Q: The target is an mRNA interferase, with this sequence: MSLARGTVVLVDLEPTRGHEQQGTRPCVVVSDAAVNSNQRFPLIAVVPVTGTPAPGALYPALAPGASGLSKPSTALVDQVRSIDKQRIRRRYGQVSAAELEAIDNGLCLYLGLDPDP

The starting binder is an antibody Fv, with its heavy chain (HC) and light chain (LC) each numbered sequentially: VH: EVQLVESGGGLVQPGGSLRLSCAASGFTFSDYIMNWVRQAPGKGLEWVGEIGSIAGVDTTHYAESVKGRFTISRDDSKNSLYLQMNSLKTEDTAVYYCARDNNYGPYESGSDNKKNPWGQGTTVTVSS VL: DIVMTQTPLSLSVTPGQPASISCKSSQSYVDDAIELKVNWVLQKPGQSPQRLIYETSNRDSGVPDRFSGSGSGTDFTLKISRVEAEDVGVYYCMQEVYHLTFGQGTKLEIK

Modelled complex:
């Protein structure tokens, strides 16, 4: 079973330090599907999700429903993180294409990448 | 129809080993997290462990009472779930069920979610 | 781990009367982005468990409409509008948002 970019997964993020997001919480998969499906590669990149609203390009809004999220939520792009695949506890649905595009734009901003090559 | 059939139970002495199997049919087995759940005589249901095939990796988690002694595995090509039980104790005496984890989001087929996700159980008795 | 606490642990009901079983979780998700969803499982005497309700309020195929589930956050309820003799057994609430976690069970008996 593979995970596409934009899939919401439940991840055990502990242990953490400082301002890092804590606990077991939903995250959006942002690494490429070919990397995610490669059994010889133990890592996957995720963006944590919170139910607390925040404004700004690093904090895209995510709708409930098809994603499996229970309420309007926020992607925390500045918390993007590589995790061991063993940290993934559950798989849910997908964010919308527009929401994933917003996350991609936030990643480009945060990481200093060019979104319009 | 979803069907889960456990086998391999029996009588075993403390310190012994036993391997349980669960044959699955009626659903896309590889899409689901699978669980072992047990019930000691006269007691409630107790989670033993889970195995998921998420992101191309089998991921396992175990209850503290069985960590280091029990190993869950799966063979998706045979629609089969396994529980290897080592260093068995009298408190491991129970009926063992396999159970399908149904925590899919709304994009999954709804007809599979309306079906009983429990097997019928296999009995393990650990006594001298 | 999340602890699921059922009340009552035993319930004796006259046939035709309603019954209600409460299930309370020890915690919810931080910030409520993913809410707990609860299944209800019935184990009739001498039988394996059978799911009645999934995702808090959805009945499985073949489950009579006298069974209904509701709740959100940490508080969940199974209601039986009119108890029948075939409803006897032990009812478990459980969650599967994390690893499977079960309540202690509620034994339903006919008065």
């Amino acid at each position: 079973m593979s995970l596409a970019r934009g899939t919401v997964v439940l991840v055990d993020l502990e242990p953490t330090r400082g301002h890092e997001q804590q606990g077991t919480r939903p995250c959006v998969v942002v690494s490429d599907a070919a990397v995610n499906s490669n059994q010889r590669f133990p890592l996957i990149a995720v963006v944590p999700v919170t139910g607390t609203p925040a404004p700004g390009a690093l904090y895209p809004a995510l709708a409930p429903g098809a994603s499996g999220l229970s309420k309007p939520s926020t992607a925390l792009v500045d918390q993007v993180r590589s995790i061991d695949k063993q940290r993934i506890r559950r798989r849910y649905g997908q964010v919308s294409a527009a929401e994933l595009e917003a996350i991609d734009n936030g990643l480009c901003l945060y990481l200093g990448l060019d979104p319009d090559p | 129809e979803v069907q889960l059939v456990e086998s391999g139970g029996g009588l075993v002495q403390p310190g012994g080993s036993l391997r349980l199997s669960c044959a699955a049919s009626g659903f896309t087995f590889s899409d689901y997290i699978m669980n072992w759940v047990r019930q000691a005589p006269g007691k409630g249901l107790e989670w033993v462990g889970e195995i998921g095939s998420i992101a191309g990796v089998d991921t396992t988690h175990y209850a503290e009472s069985v960590k280091g002694r029990f190993t869950i595995s799966r063979d998706d090509s045979k629609n089969s779930l396994y529980l290897q039980m080592n260093s068995l104790k009298t408190e491991d005496t129970a009926v063992y069920y396999c159970a399908r984890d149904n925590n899919y989001g709304p994009y999954e087929s709804g007809s599979d979610n309306k079906k009983n996700p429990w097997g019928q159980g296999t009995t393990v008795t650990v006594s001298s | 781990d999340i602890v699921m606490t059922q009340t009552p642990l035993s319930l004796s009901v006259t046939p035709g009367q309603p019954a209600s079983i409460s299930c309370k979780s020890s915690q919810s998700y931080v910030d409520d982005a993913i809410e707990l969803k609860v299944n209800w499982v019935l184990q009739k005497p001498g039988q394996s468990p059978q799911r009645l309700i999934y995702e808090t309020s959805n009945r499985d195929s073949g489950v009579p409409d006298r069974f209904s589930g509701s709740g959100s956050g940490t508080d969940f309820t199974l209601k039986i509008s009119r108890v029948e003799a075939e409803d006897v057994g032990v009812y478990y609430c459980m969650q599967e948002v994390y690893h499977l976690t079960f309540g202690q069970g509620t034994k339903l008996e006919i008065k």

A: All structures and binding effects discussed here are computed predictions, not measurements.

Q: If HC I54D were the only difference from the starting design, would binding remain the same?

A: No, it is predicted to fall sharply. HC Ile54 rests against the target's Met1, Leu3 and Ile88, and with aspartate no reliable binding pose emerges. A charged group probably suits this hydrophobic patch poorly. The starting design remains the running best.

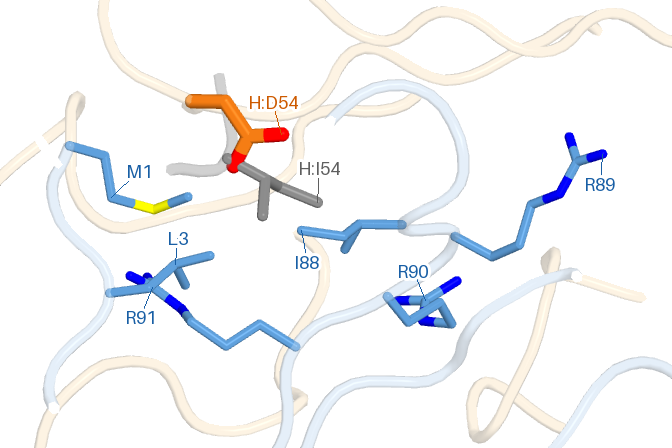
HC I54D, with the old side chain in gray, the new one in orange, and target residues including Met1, Leu3 and Ile88 in blue. In every panel, a dashed line is a polar contact in that particular model; the text goes by what most predictions agree on, which may be fewer bonds.

Q: Could HC N103A give the binder a tighter hold on the target?

A: No, the predicted hold stays similar. HC Asn103 only grazes target Arg90 and Arg91, so little seems lost when alanine makes no lasting contact. The substitution is not kept.

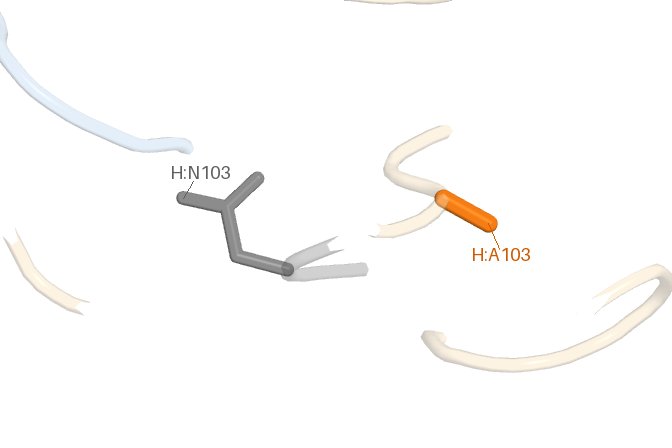
HC N103A, with the old binder overlaid on the new pose and no target residue near enough to draw.

Q: Does HC P106S leave the target bound more firmly than the running best does?

A: No, about as firmly, by prediction. HC Pro106 lies against target Gly65 and Ala66, and serine gives up that packing, which suggests it contributes little. Proline stays.

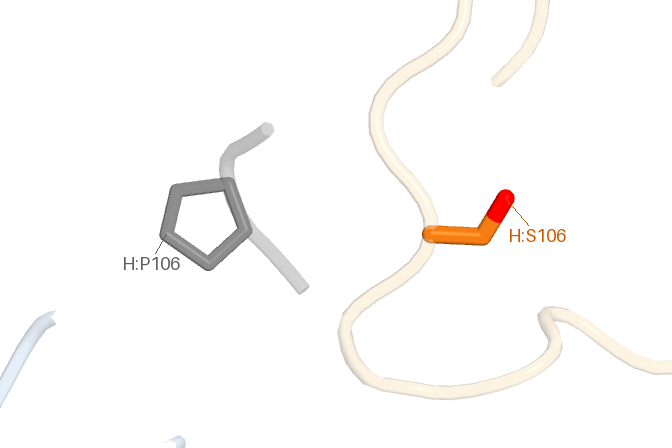
HC P106S, with the old binder overlaid on the new pose and no target residue within drawing range.

Q: Is the HC V57Y/Y104S candidate likely to gain or lose affinity?

A: It is predicted to lose a great deal. In the running best, HC Val57 contacts target Lys85, while HC Tyr104 lies along target Arg91 and hydrogen-bonds to it. The candidate has no dependable pose. Crowding at HC 57 or loss of the ring at HC 104 could be responsible, and neither substitution is kept.

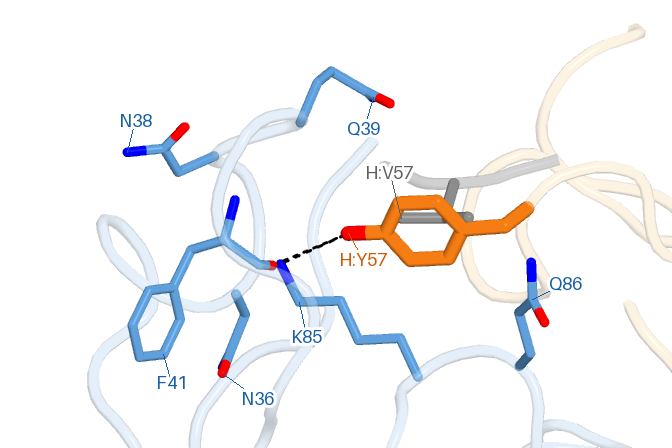
HC V57Y, with target residues including Gln39, Phe41, Lys85 and Gln86.

Q: What does HC E50W/LC D31L do to the interaction?

A: It greatly loosens the modelled interaction. HC Glu50 forms salt bridges with target Arg89 and Arg90, as LC Asp31 does with target Arg25. With hydrophobic residues replacing these acids, the binder cannot be placed with confidence. Lost charge pairing or added bulk may explain this, but the substitutions cannot be judged separately. Both are dropped.

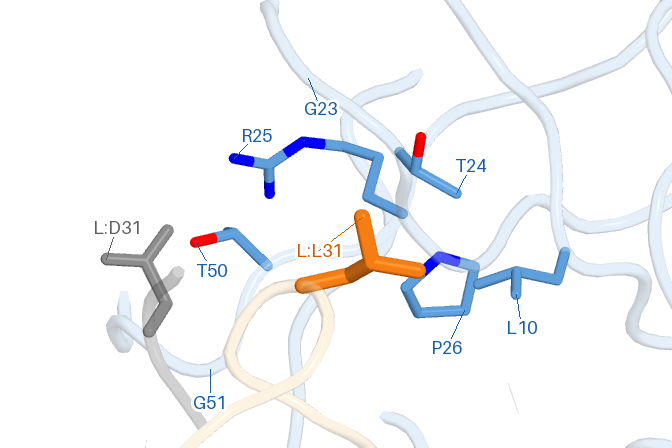
LC D31L, overlaid on the earlier design's pose, with target residues including Leu10, Thr24, Arg25 and Pro26.

Q: If HC D101N were the only change, would binding remain the same?

A: Yes, it is expected to stay about the same. HC Asp101 forms a salt bridge with target Arg90, which the neutral asparagine merely brushes. That bridge appears dispensable, perhaps because HC Glu50 also pairs with this arginine. The running best is unchanged.

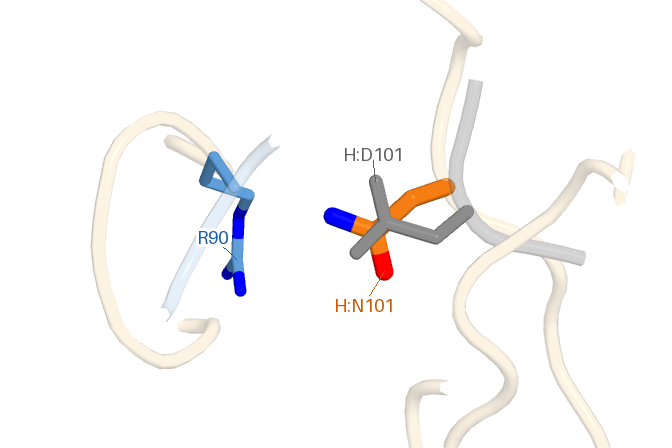
HC D101N beside target Arg90.

Q: Could HC E50P tighten the hold?

A: No, the predicted hold is looser. Proline gives up the salt bridges to target Arg89 and Arg90, and LC Tyr98 loses its packing against target Leu10 and its backbone hydrogen bond to Arg90. The missing charge probably matters, though proline may also distort the backbone. Glutamate stays.

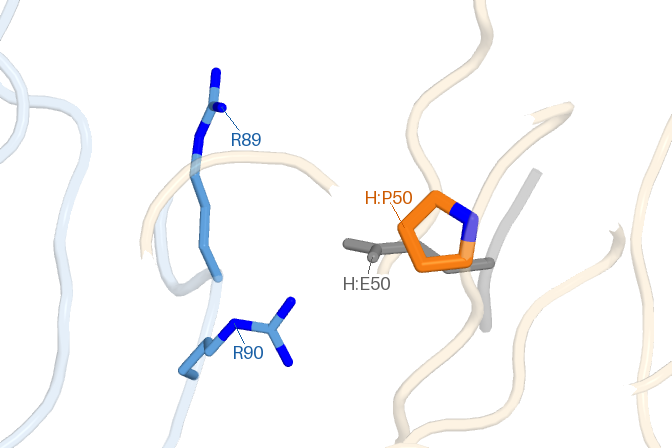
HC E50P with target Arg89 and Arg90.

Q: I'm curious whether LC D31S leaves the target more firmly bound.

A: Yes, more firmly in the prediction. The salt bridge to target Arg25 gives way to simple packing against it. Elsewhere, LC Val97 gains packing with target Tyr92, while HC Pro106 leaves target Ala66 and LC Tyr98 leaves target Thr24. A small, neutral side chain may let the loops settle better, outweighing the lost charge pair. This candidate becomes the running best.

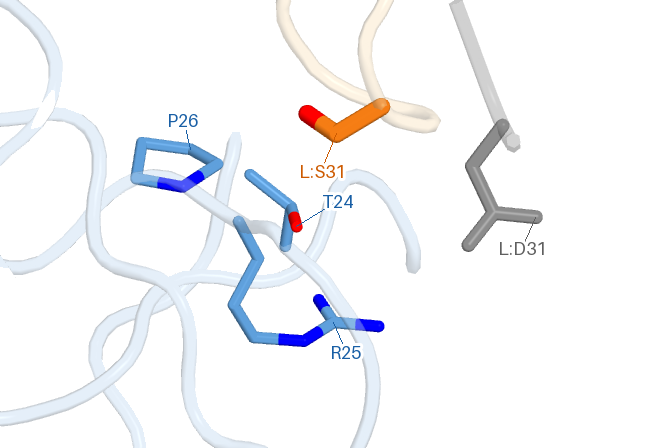
LC D31S, with the old binder overlaid on the new pose, near target Thr24, Arg25 and Pro26.

Q: Assess whether HC D101N/LC V97H is likely to gain or lose affinity.

A: It is expected to gain affinity. LC His97 keeps valine's packing against target Tyr92 and hydrogen-bonds to it through the side chain instead of the backbone. Target Arg90 loses its salt bridges to HC positions 101 and 50 but gains a hydrogen bond from the backbone of HC Asn102. HC Pro106 also settles against target Gly93 and Gln94.

HC D101N alone was neutral on the starting design, which hints at a role for LC V97H, but the gain may need both. Both enter the running best.

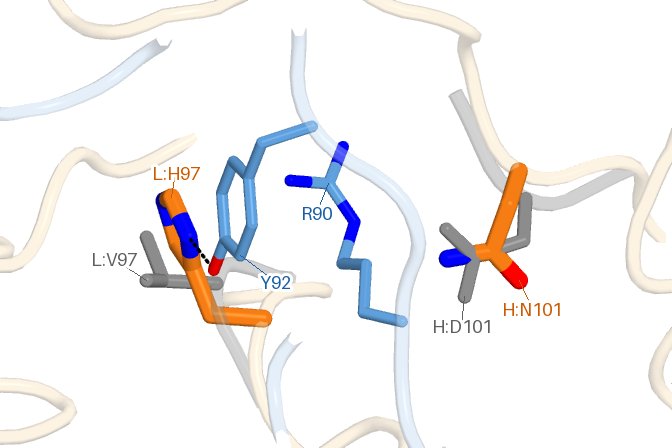
LC V97H and HC D101N with target Arg90 and Tyr92.

Q: Say what LC H99G does to the interaction.

A: Nothing notable; the predicted interaction holds. Histidine and glycine alike only skim target Arg89, so this side chain seems peripheral. LC Tyr98 loses its hydrogen bond to target Asp12 with no evident net cost. The substitution is left out.

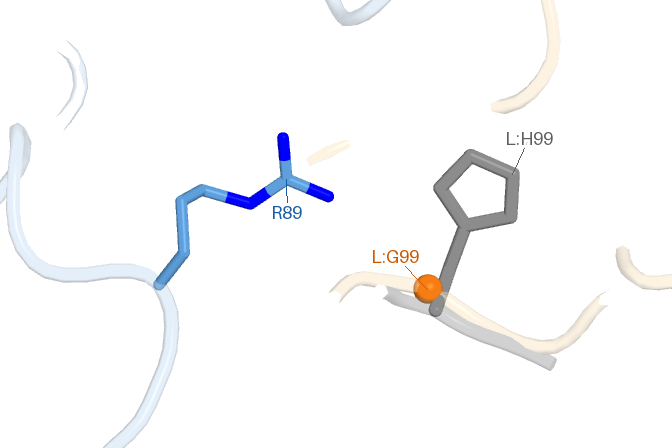
LC H99G near target Arg89.

Q: If HC I33F were the only difference from the running best, would binding remain the same?

A: Yes, computed binding is about the same. HC Ile33 touches target Met1, and the larger phenylalanine also reaches Arg89 and Arg90. HC Glu50 regains its bridge to Arg90, but the recently gained contacts of HC Asn102 and Pro106 disappear. These shifts may cancel out, and isoleucine stays.

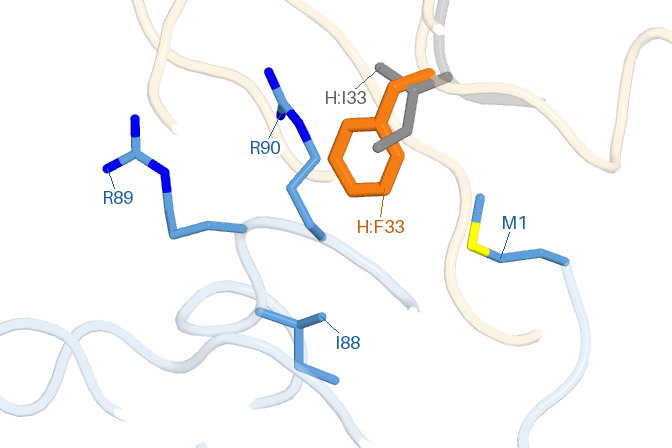
HC I33F with target Met1, Ile88, Arg89 and Arg90.

Q: Could HC T59Q/LC Y98Q give a tighter hold?

A: No, the modelled hold stays similar. HC Gln59 keeps threonine's packing against target Gln86 and adds a hydrogen bond to the backbone of target Lys85. LC Tyr98 hydrogen-bonds to target Asp12 and Arg89 and lies against Thr24 and Arg89, whereas glutamine only grazes Arg90. A gain may offset a loss, or neither may matter much. The pair is not kept.

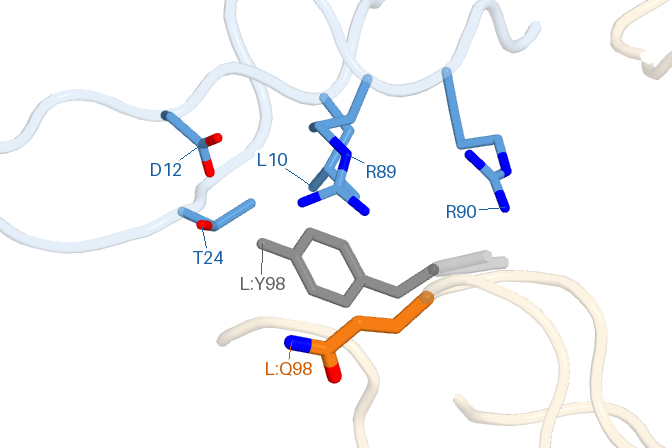
LC Y98Q with target Leu10, Asp12, Thr24, Arg89 and Arg90.

Q: Is the target bound more firmly with HC A55D/LC E35Y?

A: No, less firmly, according to the prediction. HC Asp55 retains alanine's contact with target Ser37, adding packing with Ser2 and backbone hydrogen bonds to Met1 and Gln39. LC Tyr35 retains glutamate's contacts with target Ser70 and also reaches Lys71. LC Tyr98 loses its bond to target Asp12, but that was tolerated earlier, so the contacts do not explain the decline. Both substitutions are dropped.

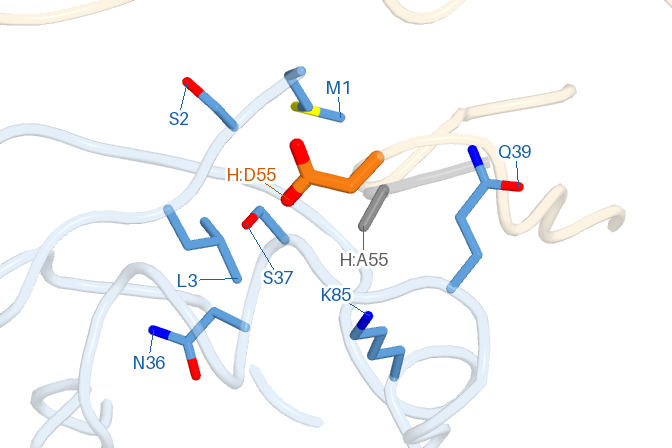
HC A55D with target residues including Met1, Ser2, Ser37 and Gln39.

Q: Is HC N102Q/LC S31L likely to gain or lose affinity?

A: A large loss is predicted. HC Gln102 lacks the backbone hydrogen bond that asparagine makes to target Arg90. LC Leu31 presses against target Leu10, Thr24, Arg25 and Pro26, which serine only brushes in the running best, and HC Tyr107 loses a hydrogen bond to target Gln94. Leucine may crowd this surface, although either substitution could cause the loss. Neither is kept.

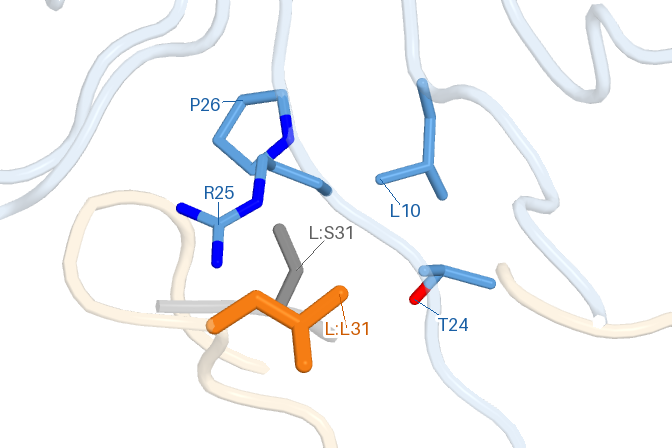
LC S31L with target Leu10, Thr24, Arg25 and Pro26.

Q: What does HC G52I do to the interaction?

A: It tightens the predicted interaction. HC Gly52 makes no lasting target contact, while isoleucine packs against target Arg89, with no contact changes elsewhere. Arginine has a hydrocarbon stretch below its charged tip, and isoleucine plausibly fills an empty space beside it. The substitution joins the running best.

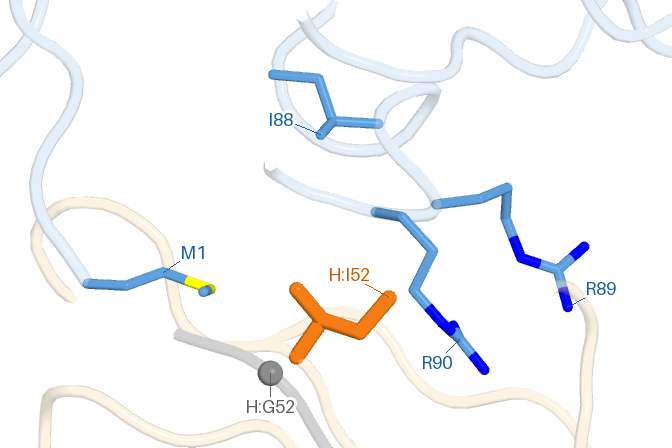
HC G52I with target Met1, Ile88, Arg89 and Arg90.

Q: With LC H97S as the only difference, would binding remain the same?

A: Yes, it is predicted to stay about level. Serine trades histidine's packing and side-chain hydrogen bond with target Tyr92 for a backbone hydrogen bond. Meanwhile, LC Ile34 gains contact with target Leu69, and LC Tyr98 exchanges target Asp12 and Thr24 for Leu10 and Arg90. The histidine ring therefore seems replaceable, though it stays in the running best.

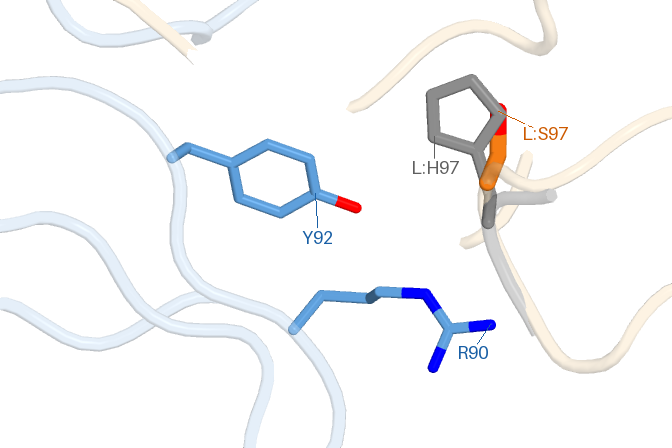
LC H97S with target Arg90 and Tyr92.

Q: Could LC Y98T give the binder a tighter hold?

A: No, the expected hold is similar. Threonine only skims target Leu10 and Arg89, giving up tyrosine's hydrogen bonds to Asp12 and Arg89 and its packing with Thr24 and Arg89. The tyrosine side chain apparently contributes less than its contacts suggest. The running best is unchanged.

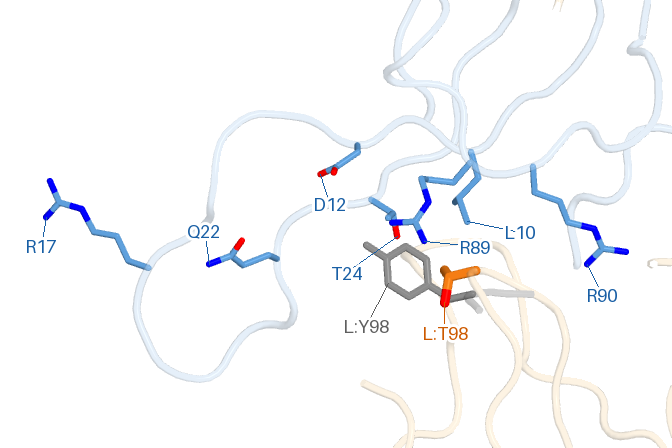
LC Y98T with target residues including Leu10, Asp12, Thr24 and Arg89.

Q: Which design is best overall?

A: The one carrying HC G52I/D101N and LC D31S/V97H. It is predicted to bind far better than the start, and its interface is modelled with confidence. Its sequence is: VH: EVQLVESGGGLVQPGGSLRLSCAASGFTFSDYIMNWVRQAPGKGLEWVGEIISIAGVDTTHYAESVKGRFTISRDDSKNSLYLQMNSLKTEDTAVYYCARNNNYGPYESGSDNKKNPWGQGTTVTVSS VL: DIVMTQTPLSLSVTPGQPASISCKSSQSYVSDAIELKVNWVLQKPGQSPQRLIYETSNRDSGVPDRFSGSGSGTDFTLKISRVEAEDVGVYYCMQEHYHLTFGQGTKLEIK

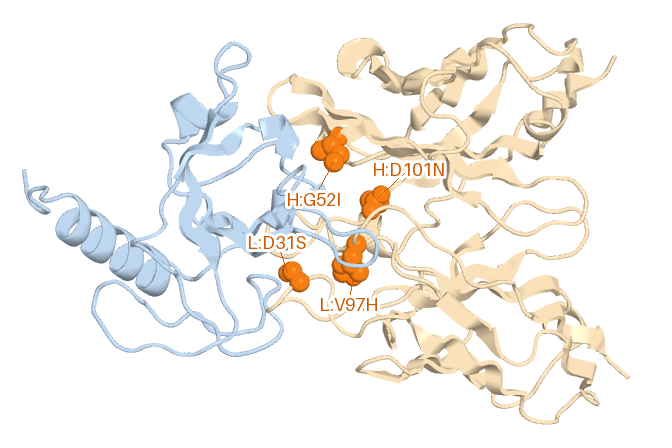
The whole final complex, with the target in pale blue, the binder in pale orange and side chains that differ from the start as orange spheres.

Q: What does this target want from a binder?

A: The predictions favor hydrophobic packing next to a well-placed acid: HC Ile54 on the target's Met1, Leu3 and Ile88, HC Ile52 against target Arg89, and HC Glu50 pairing with that same arginine. Not every target arginine needs an opposite charge. Small, neutral serine is favored over aspartate at LC 31, near target Arg25, and asparagine serves at HC 101, near target Arg90.

Around target Tyr92, the models accept either histidine or serine at LC 97, with LC Ile34 and HC Tyr104 supplying further packing. Backbone hydrogen bonds to target Met1, Ser70, Gln86 and Arg90 extend the modelled interface. HC 33 and LC 98 and 99 tolerate the replacements tried, as do HC 103 and 106 in the starting design.

The predictions argue against aspartate at HC 54 and proline at HC 50. They also disfavor HC V57Y/Y104S, HC A55D/LC E35Y, and leucine at LC 31 together with HC E50W or N102Q, although the blame within each pair is unresolved. Extra contacts alone do not ensure better predicted binding.